The target is prephenate dehydratase from Gemmatimonas aurantiaca.

Target sequence: MTNPVVTQSMHPAWPRVAFQGEAGAFSEMAIRQHWPDGADAIACHTFIEAVQRVCEQAVDFAVIPVENAIAGLVRPAHDAMHEAGDRLQSCGEVRVPIHLCLMAPHGASLAGLREVRSHAVALAQCRLFFARHEWLISMPHADTAGAARDVAEWGDRTRGAVASESAAARYGLEIIAHHIQDIPHNWTRFVVLQRRS

Starting nanobody (VHH), numbered sequentially: QVQLQESGGGLVQPGGSLRLSCAASGDVFKILVTGWYRQSPGKQRELVATIVNGKPKLHVYSVKGRFTISRENAKNAWYLQMNSLKPEDTGVYYCHAMLGAFFESWGQGTQVTVSS

Co-folded model of the target and the binder:
């Protein structure tokens, strides 16, 4: 018997939407943008898993990143879609701007921060910011949303994270600096996939 | 896309040193993160060292004080200097580059064997 939370909608009218959990903050932003009235976001470990759940009709849709403005095509996503072949069809597309913000527990200040955590790629995308703020020690973390979650749990005003604005809202962190990424016109394009009839 | 080529592996006695080199070609201007992984026999590949924003970090406690990662931007190359080598450092070493969260390039691997 499957876990009702995994296979059932919290709201019967809401689509059930699979996504790969490691990119959850931006994938969840894509889901909210495409279904502003609500959707049950269902995290998967891999793109293959997310696609397979659509093929098996365990969920209604998958939202999969396919292209980034800087890095190009997301090859693992394309491989997963190719493996599913004719069983899938694209039914929509969402572009999510990649805006990275420095965030910390309430009462923290930029001058008081010492350690900043994020995914290594996100830290690399903020190179100029860290060059201008040399006292900040950037620390690679498993992912951006996880860094924000951990910083919020620690509650240490000397520790911050780099993540999306939605992560700050989600975990109750104060944004210390907005849009600190080096390249202002960065986006990720997501496709919305459904089972082909 | 980025192609990576390792060199500098080989057989060395305990206490010896090796310097691994990684040369990158292709879209090298897109590289955001550089590093080294290793895979010991029968184990999963593990992250050894990275450079992010010019700042090196070692990710394996047992290599601290013995290994150093560095990058030479003019040559699109990075290095792993391995000193005071121990038998447990034996494995295949892979250079690694990231251009984005799901955009990785791997070298073919170079064998490092530490034995008497």
């Amino acid at each position: 018997m499957t876990n009702p939370v995994v296979t059932q909608s919290m709201h019967p009218a809401w689509p059930r939407v699979a996504f790969q959990g490691e990119a959850g903050a931006f994938s969840e932003m894509a889901i909210r943008q495409h279904w502003p009235d609500g959707a049950d976001a269902i995290a998967c470990h891999t793109f293959i898993e997310a696609v397979q759940r659509v093929c098996e009709q365990a969920v209604d849709f998958a939202v999969i990143p396919v292209e980034n403005a800087i890095a190009g095509l997301v090859r693992p996503a394309h491989d997963a879609m190719h493996e599913a072949g004719d069983r899938l069809q694209s039914c929509g597309e969402v572009r999510v701007p990649i805006h990275l913000c420095l965030m910390a527990p309430h009462g923290a200040s930029l001058a008081g921060l010492r350690e900043v955590r994020s995914h290594a790629v996100a830290l690399a995308q903020c190179r100029l910011f860290f060059a201008r703020h040399e006292w900040l020690i950037s620390m690679p973390h498993a992912d951006t949303a996880g860094a924000a979650r951990d910083v919020a749990e620690w509650g240490d005003r000397t520790r911050g994270a780099v993540a999306s604005e939605s992560a700050a809202a989600r975990y109750g962190l104060e944004i210390i600096a907005h849009h600190i990424q080096d390249i202002p016109h960065n986006w990720t394009r997501f496709v919305v996939l459904q089972r082909r009839s | 896309q980025v192609q990576l080529q390792e060199s500098g592996g080989g057989l060395v006695q305990p206490g010896g040193s090796l310097r691994l080199s990684c040369a990158a070609s292709g879209d090298v201007f897109k590289i955001l993160v550089t590093g080294w992984y290793r895979q010991s026999p029968g184990k999963q590949r593990e992250l050894v060292a990275t450079i992010v924003n010019g700042k090196p970090k070692l990710h394996v406690y047992s290599v601290k004080g013995r290994f150093t990662i560095s990058r030479e931007n003019a040559k699109n190359a990075w290095y792993l200097q391995m000193n005071s080598l121990k038998p447990e450092d034996t494995g295949v070493y892979y250079c690694h580059a990231m251009l984005g969260a799901f955009f990785e390039s791997w070298g073919q691997g170079t064998q490092v064997t530490v034995s008497s």

All structures and all changes in binding described here are computed estimates, not measurements.

## Mutant 1: M98E

For the M98E variant, the interface with the target is predicted to be far weaker. In the starting design, which is the first baseline, CDR3 residue M98 rests against target H119 and V121. The mutant cannot be placed reliably on the target. In this background, a carboxylate may be a poor replacement for methionine's nonpolar contact.

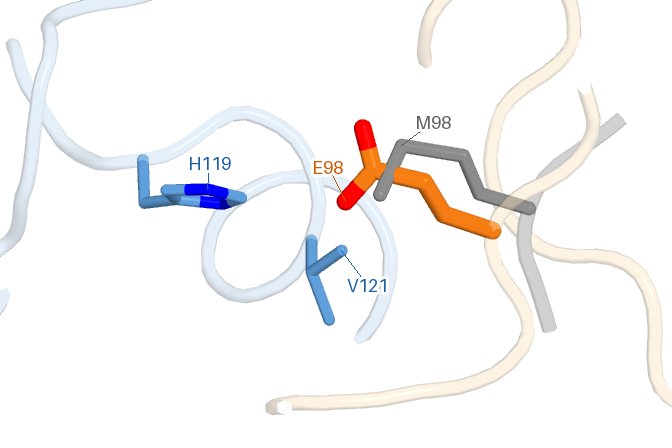
M98E beside target H119 and V121, with the old side chain gray, the new one orange and target residues blue. These views use one predicted model apiece and draw its polar contacts as dashes; the text follows the consensus of the predictions, so the two can differ.

## Mutant 2: N53Q, A101G, F102W, F103L

This mutant combines N53Q, A101G, F102W and F103L, and is predicted to hurt binding severely. In the baseline, CDR2 residue N53 hydrogen-bonds to the backbone of target L123. In CDR3, A101 grazes target V121, F102 meets target A23, F47 and V74, and F103 covers the target's A71–V74 loop. No dependable binding mode emerges, and the loss cannot be assigned to one edit.

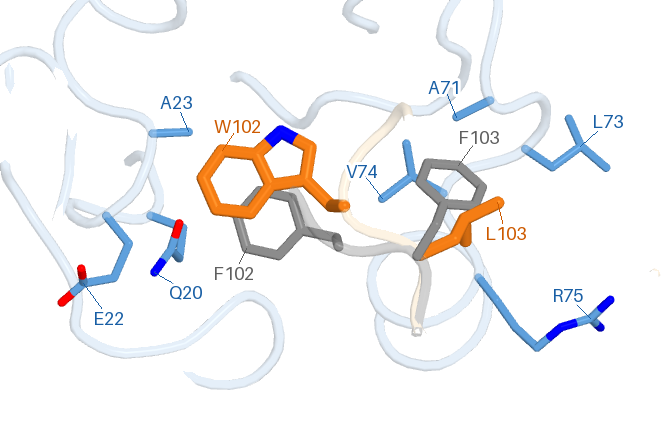
F102W and F103L laid onto the earlier pose, near target A23, A71, L73 and V74.

## Mutant 3: V52T, L99F, G100L, F102Y

Introducing V52T, L99F, G100L and F102Y is expected to lower binding sharply. Baseline V52, in CDR2, lies against helical target residues A120, L123 and A124, while L99 and G100 only brush target A71 and V121, respectively. The mutant's placement is uncertain. Hydroxyls added at the nonpolar contacts of V52 and F102, or extra bulk in CDR3, could each contribute.

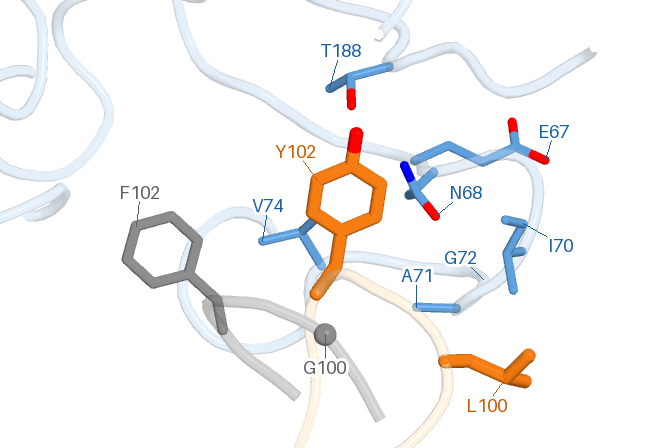
F102Y and G100L laid onto the earlier pose, near target N68, A71 and V74.

## Mutant 4: K30T, L32I, L99I, F103L

For the variant with K30T, L32I, L99I and F103L, the modelled interface is much weaker, with no well-defined orientation. In the baseline's CDR1, K30 has no persistent target contact, and L32 touches target A124 and Q125. The edits at 32, 99 and 103 retain hydrophobic character but alter shape, which may matter here, although none is isolated.

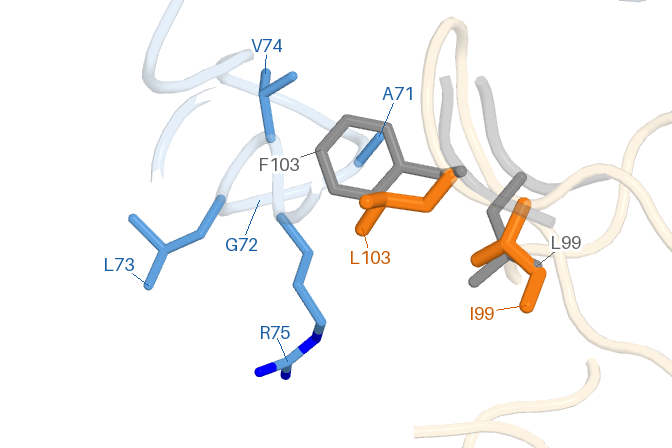
F103L and L99I laid onto the earlier pose, near target A71 through R75.

## Mutant 5: N53E

The next edit is N53E, which is predicted to impair binding greatly. Besides bonding to the target L123 backbone, N53 lies against target R127. Glutamate might seem a good partner for that arginine, but the mutant finds no reliable fit. It is longer than asparagine and lacks the amide hydrogen-bond donor, which plausibly costs the backbone bond.

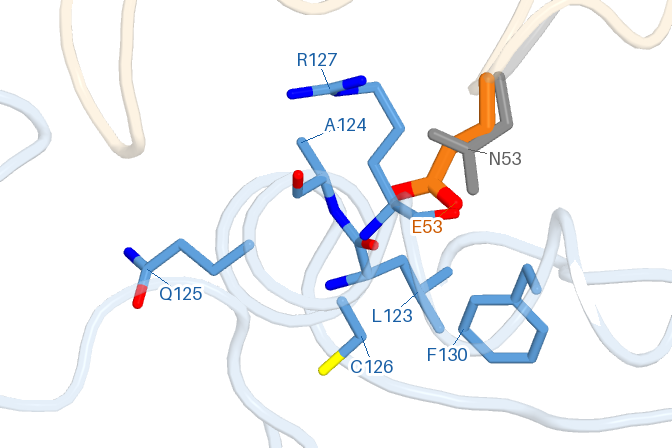
N53E beside target L123, A124 and R127.

## Mutant 6: N53T

Introducing N53T is predicted to reduce binding steeply, leaving the geometry of the complex unresolved. Threonine can donate a hydrogen bond, but its short, branched side chain may not reach the target L123 backbone as asparagine does. Polarity alone appears insufficient.

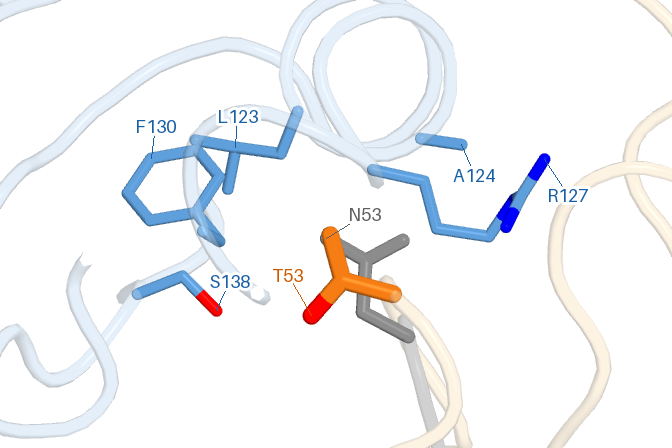
N53T beside target L123, R127 and S138.

## Mutant 7: K57T

For the K57T variant, the interface is predicted to be stronger. This CDR2 position contacts P140, on a target strand, both before and after the edit, while binder L32 loses its contact with target A124. These contacts do not explain the gain, though a compact, uncharged side chain may suit the proline ring better than a flexible lysine. K57T enters the baseline.

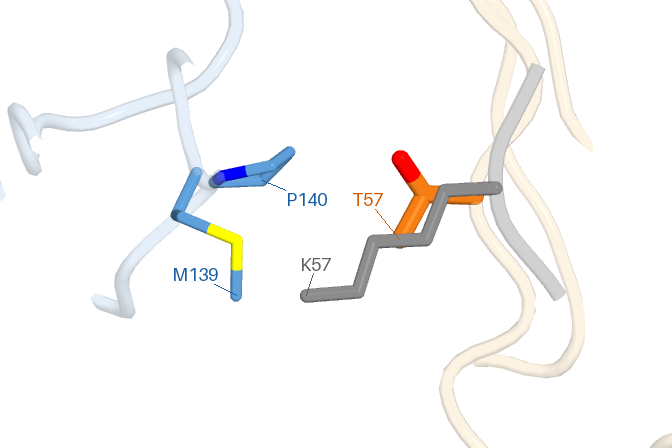
K57T beside target M139 and P140.

## Mutant 8: N53A

This mutant carries N53A, which is expected to hurt binding badly. Alanine has no side-chain group to bond with the target L123 backbone and offers little surface to target R127. The mutant has no trustworthy docked position, consistent with asparagine acting as an anchor.

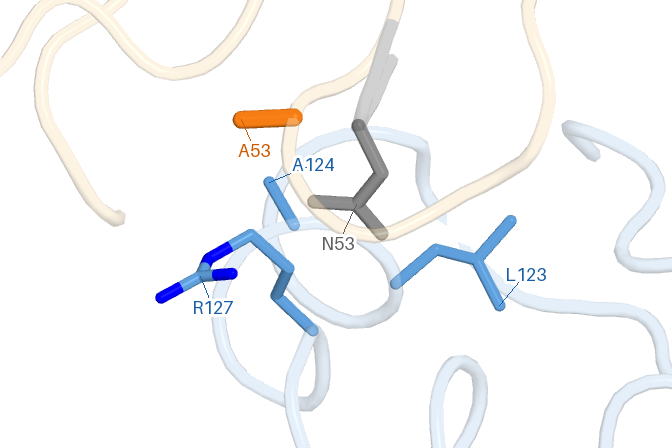
N53A laid onto the earlier pose, near target L123, A124 and R127.

## Mutant 9: K30I

Introducing K30I is predicted to lower binding substantially. In the current baseline, K30 makes only marginal contact with target loop residues I70 and A71. Isoleucine might be expected to suit these nonpolar neighbors, yet no consistent complex results. Such light contacts do not account for so large a loss.

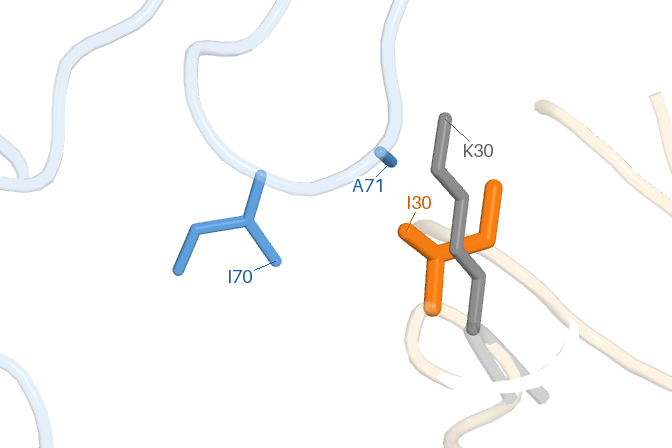
K30I beside target I70 and A71.

## Mutant 10: A101G

For the A101G variant, the computed interface is far weaker, and the binder's position becomes uncertain. Baseline A101 only skims target V121. Glycine removes that small nonpolar contact and, following binder G100, may make CDR3 too flexible to hold F102 and F103 in place.

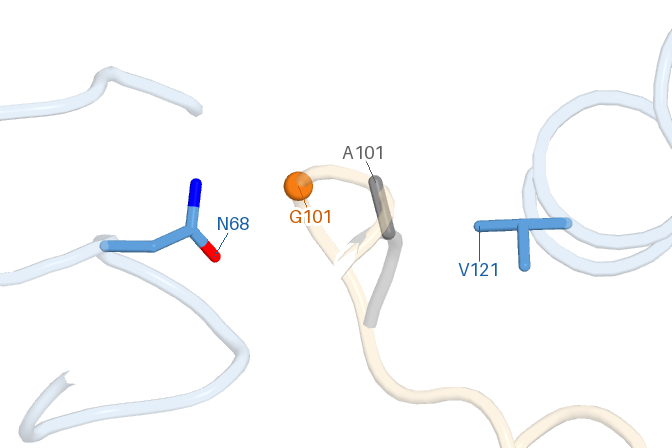
A101G beside target N68 and V121.

## Mutant 11: L58N, M98E, L99M, F103I

This mutant combines L58N, M98E, L99M and F103I, and is predicted to help binding. Position 58, in CDR2, has no persistent target contact with either residue, and position 99 still only grazes target A71. E98 keeps the contact with target V121 but loses H119. I103 retains the target's A71–V74 loop but loses N68, while binder F102 trades target P65 for Q20.

The contacts do not explain the gain, and no single edit can be credited. M98E, very unfavorable alone in the starting design, is accommodated here, so its effect apparently depends on the surrounding sequence. All four edits enter the baseline.

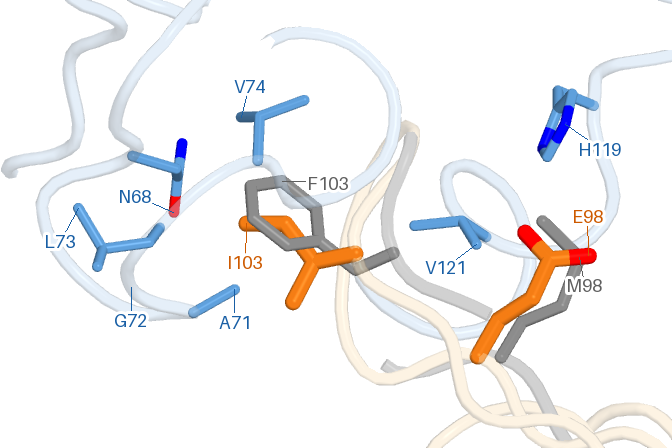
F103I and M98E near target N68, A71 through V74, H119 and V121.

## Mutant 12: I103W

Introducing I103W is expected to lower binding sharply. I103 contacts target A71, G72, L73 and V74, whereas tryptophan retains only A71. Binder F102 gains contact with target P65 and V74, but this does not compensate. The indole is probably too bulky to lie along a loop that accommodates isoleucine or phenylalanine.

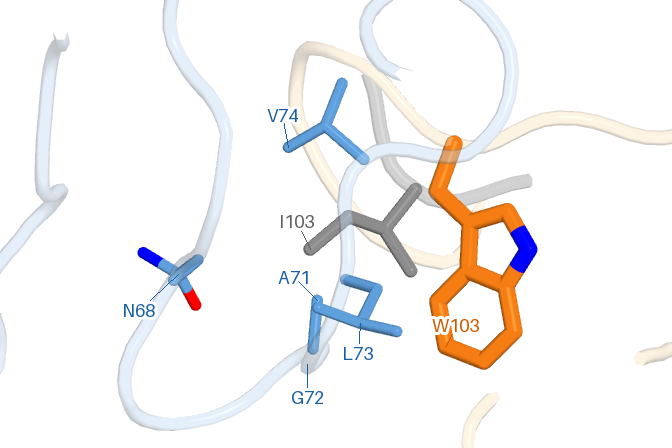
I103W beside target N68 and A71 through V74.

## Mutant 13: N53L

For the N53L variant, the predicted interface is much weaker, with no reliable arrangement of the two chains. Leucine approximates asparagine's size and branching, but its side chain cannot hydrogen-bond to the target L123 backbone. Together with the earlier substitutions, this suggests that the site requires both the reach and the chemistry of the amide.

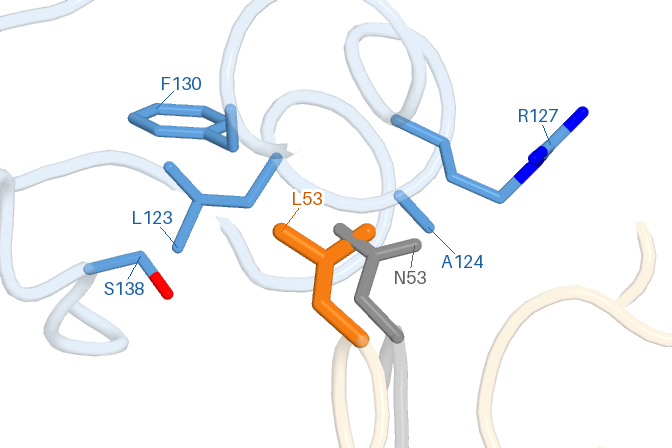
N53L beside target L123, R127 and S138.

## Mutant 14: A101F

The next edit is A101F, which is predicted to help binding. Alanine only brushes target V74 and V121, whereas phenylalanine nestles against target F26, H119, V121, A122 and T144. The ring appears to fill a largely nonpolar pocket that alanine leaves vacant. Binder F102 also shifts, gaining target P65 and V74 and losing Q20. A101F enters the baseline.

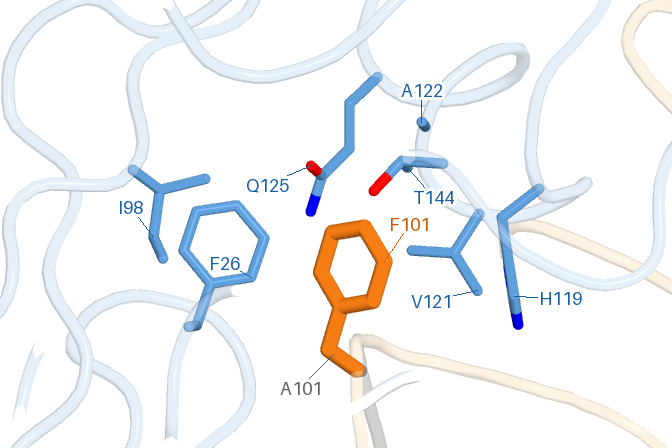
A101F among target F26, H119, V121, A122 and T144.

## Mutant 15: F101W

Introducing F101W is predicted to lower binding. Tryptophan keeps the contacts with target F26, H119, V121 and A122 and adds a hydrogen bond to target Q125, but loses T144. The larger ring may sit less well in the pocket, at a cost the new bond does not recover.

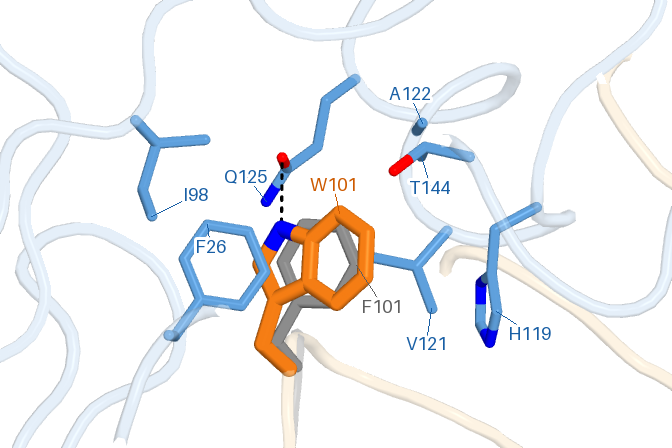
F101W among target F26, H119, V121, Q125 and T144.

## Mutant 16: V52W, N53W, F101M, I103V

For the variant with V52W, N53W, F101M and I103V, the modelled interface is far weaker. W52 keeps valine's contacts and also reaches target P140, and binder F102 gains target Q20. However, W53 retains target R127 without the L123 hydrogen bond, and binder K55 loses its bond to the target S138 backbone. M101 touches only target H119, and V103 loses target L73. With losses in both CDR2 and CDR3, no one edit can be held responsible.

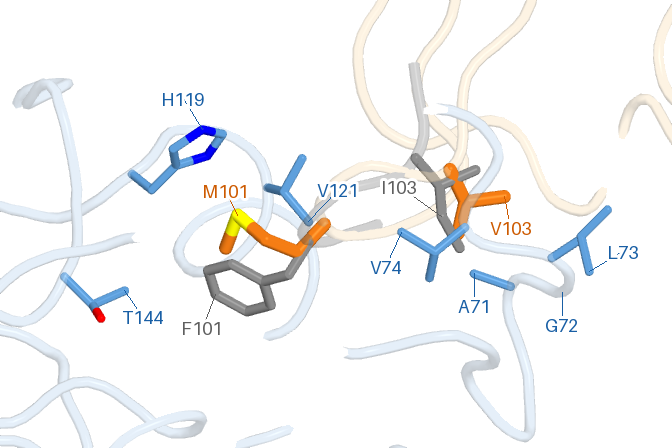
F101M and I103V near target A71 through V74, H119, V121 and T144.

## Mutant 17: F101N

This mutant carries F101N, which is expected to hurt binding severely. Asparagine gives up the ring's pocket contacts and only skims target V74 and V121, while binder F102 gains target Q20. A small polar side chain apparently cannot replace the nonpolar surface that phenylalanine buries.

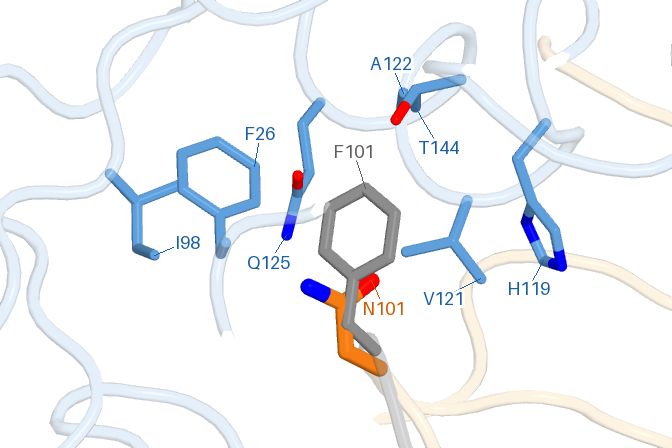
F101N near target F26, H119, V121 and T144.

## Final design and target preferences

The best design is mutant 14, which carries K57T, L58N, M98E, L99M, A101F and F103I. It is predicted to bind far better than the starting design, and its interface is modelled with confidence.

Final sequence: QVQLQESGGGLVQPGGSLRLSCAASGDVFKILVTGWYRQSPGKQRELVATIVNGKPTNHVYSVKGRFTISRENAKNAWYLQMNSLKPEDTGVYYCHAEMGFFIESWGQGTQVTVSS

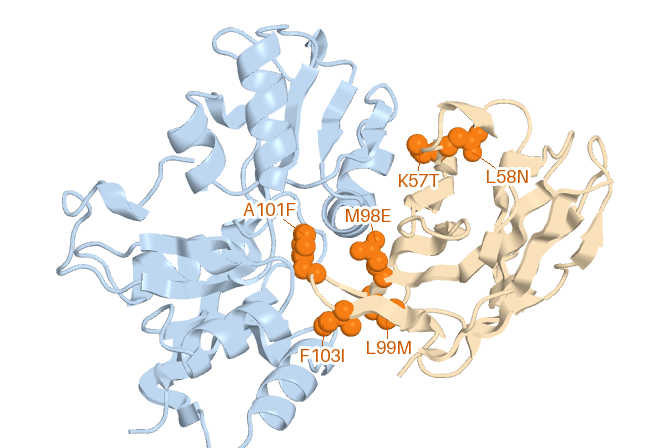
The final complex, with the target pale blue, the binder pale orange and side chains that differ from the start as orange spheres.

The predictions favor a nonpolar CDR3 surface combined with precise backbone hydrogen bonding from CDR2. At binder position 101, phenylalanine best suits the pocket formed by target F26, H119, V121, A122 and T144, with tryptophan, alanine and asparagine all ranking below it. F102 contacts target F47, P65, V74 and F190, although its replacements are tested only in combination. Position 103 accepts isoleucine or phenylalanine against the target's A71–V74 loop.

At the target helix spanning A120–A124, binder V33 and V52 supply compact hydrophobic contacts, and N53 bonds to the L123 backbone. Every mutant that replaces N53 is predicted to bind far worse. On the nearby target strand, binder K55 bonds to the S138 backbone, while T57 and H59 meet P140, with threonine favored over lysine at 57.

The predictions argue against replacing N53, placing tryptophan at 103, putting glycine or a small polar residue at 101, and exchanging K30 for isoleucine. Glutamate at 98 is supported only alongside the edits that accompany it.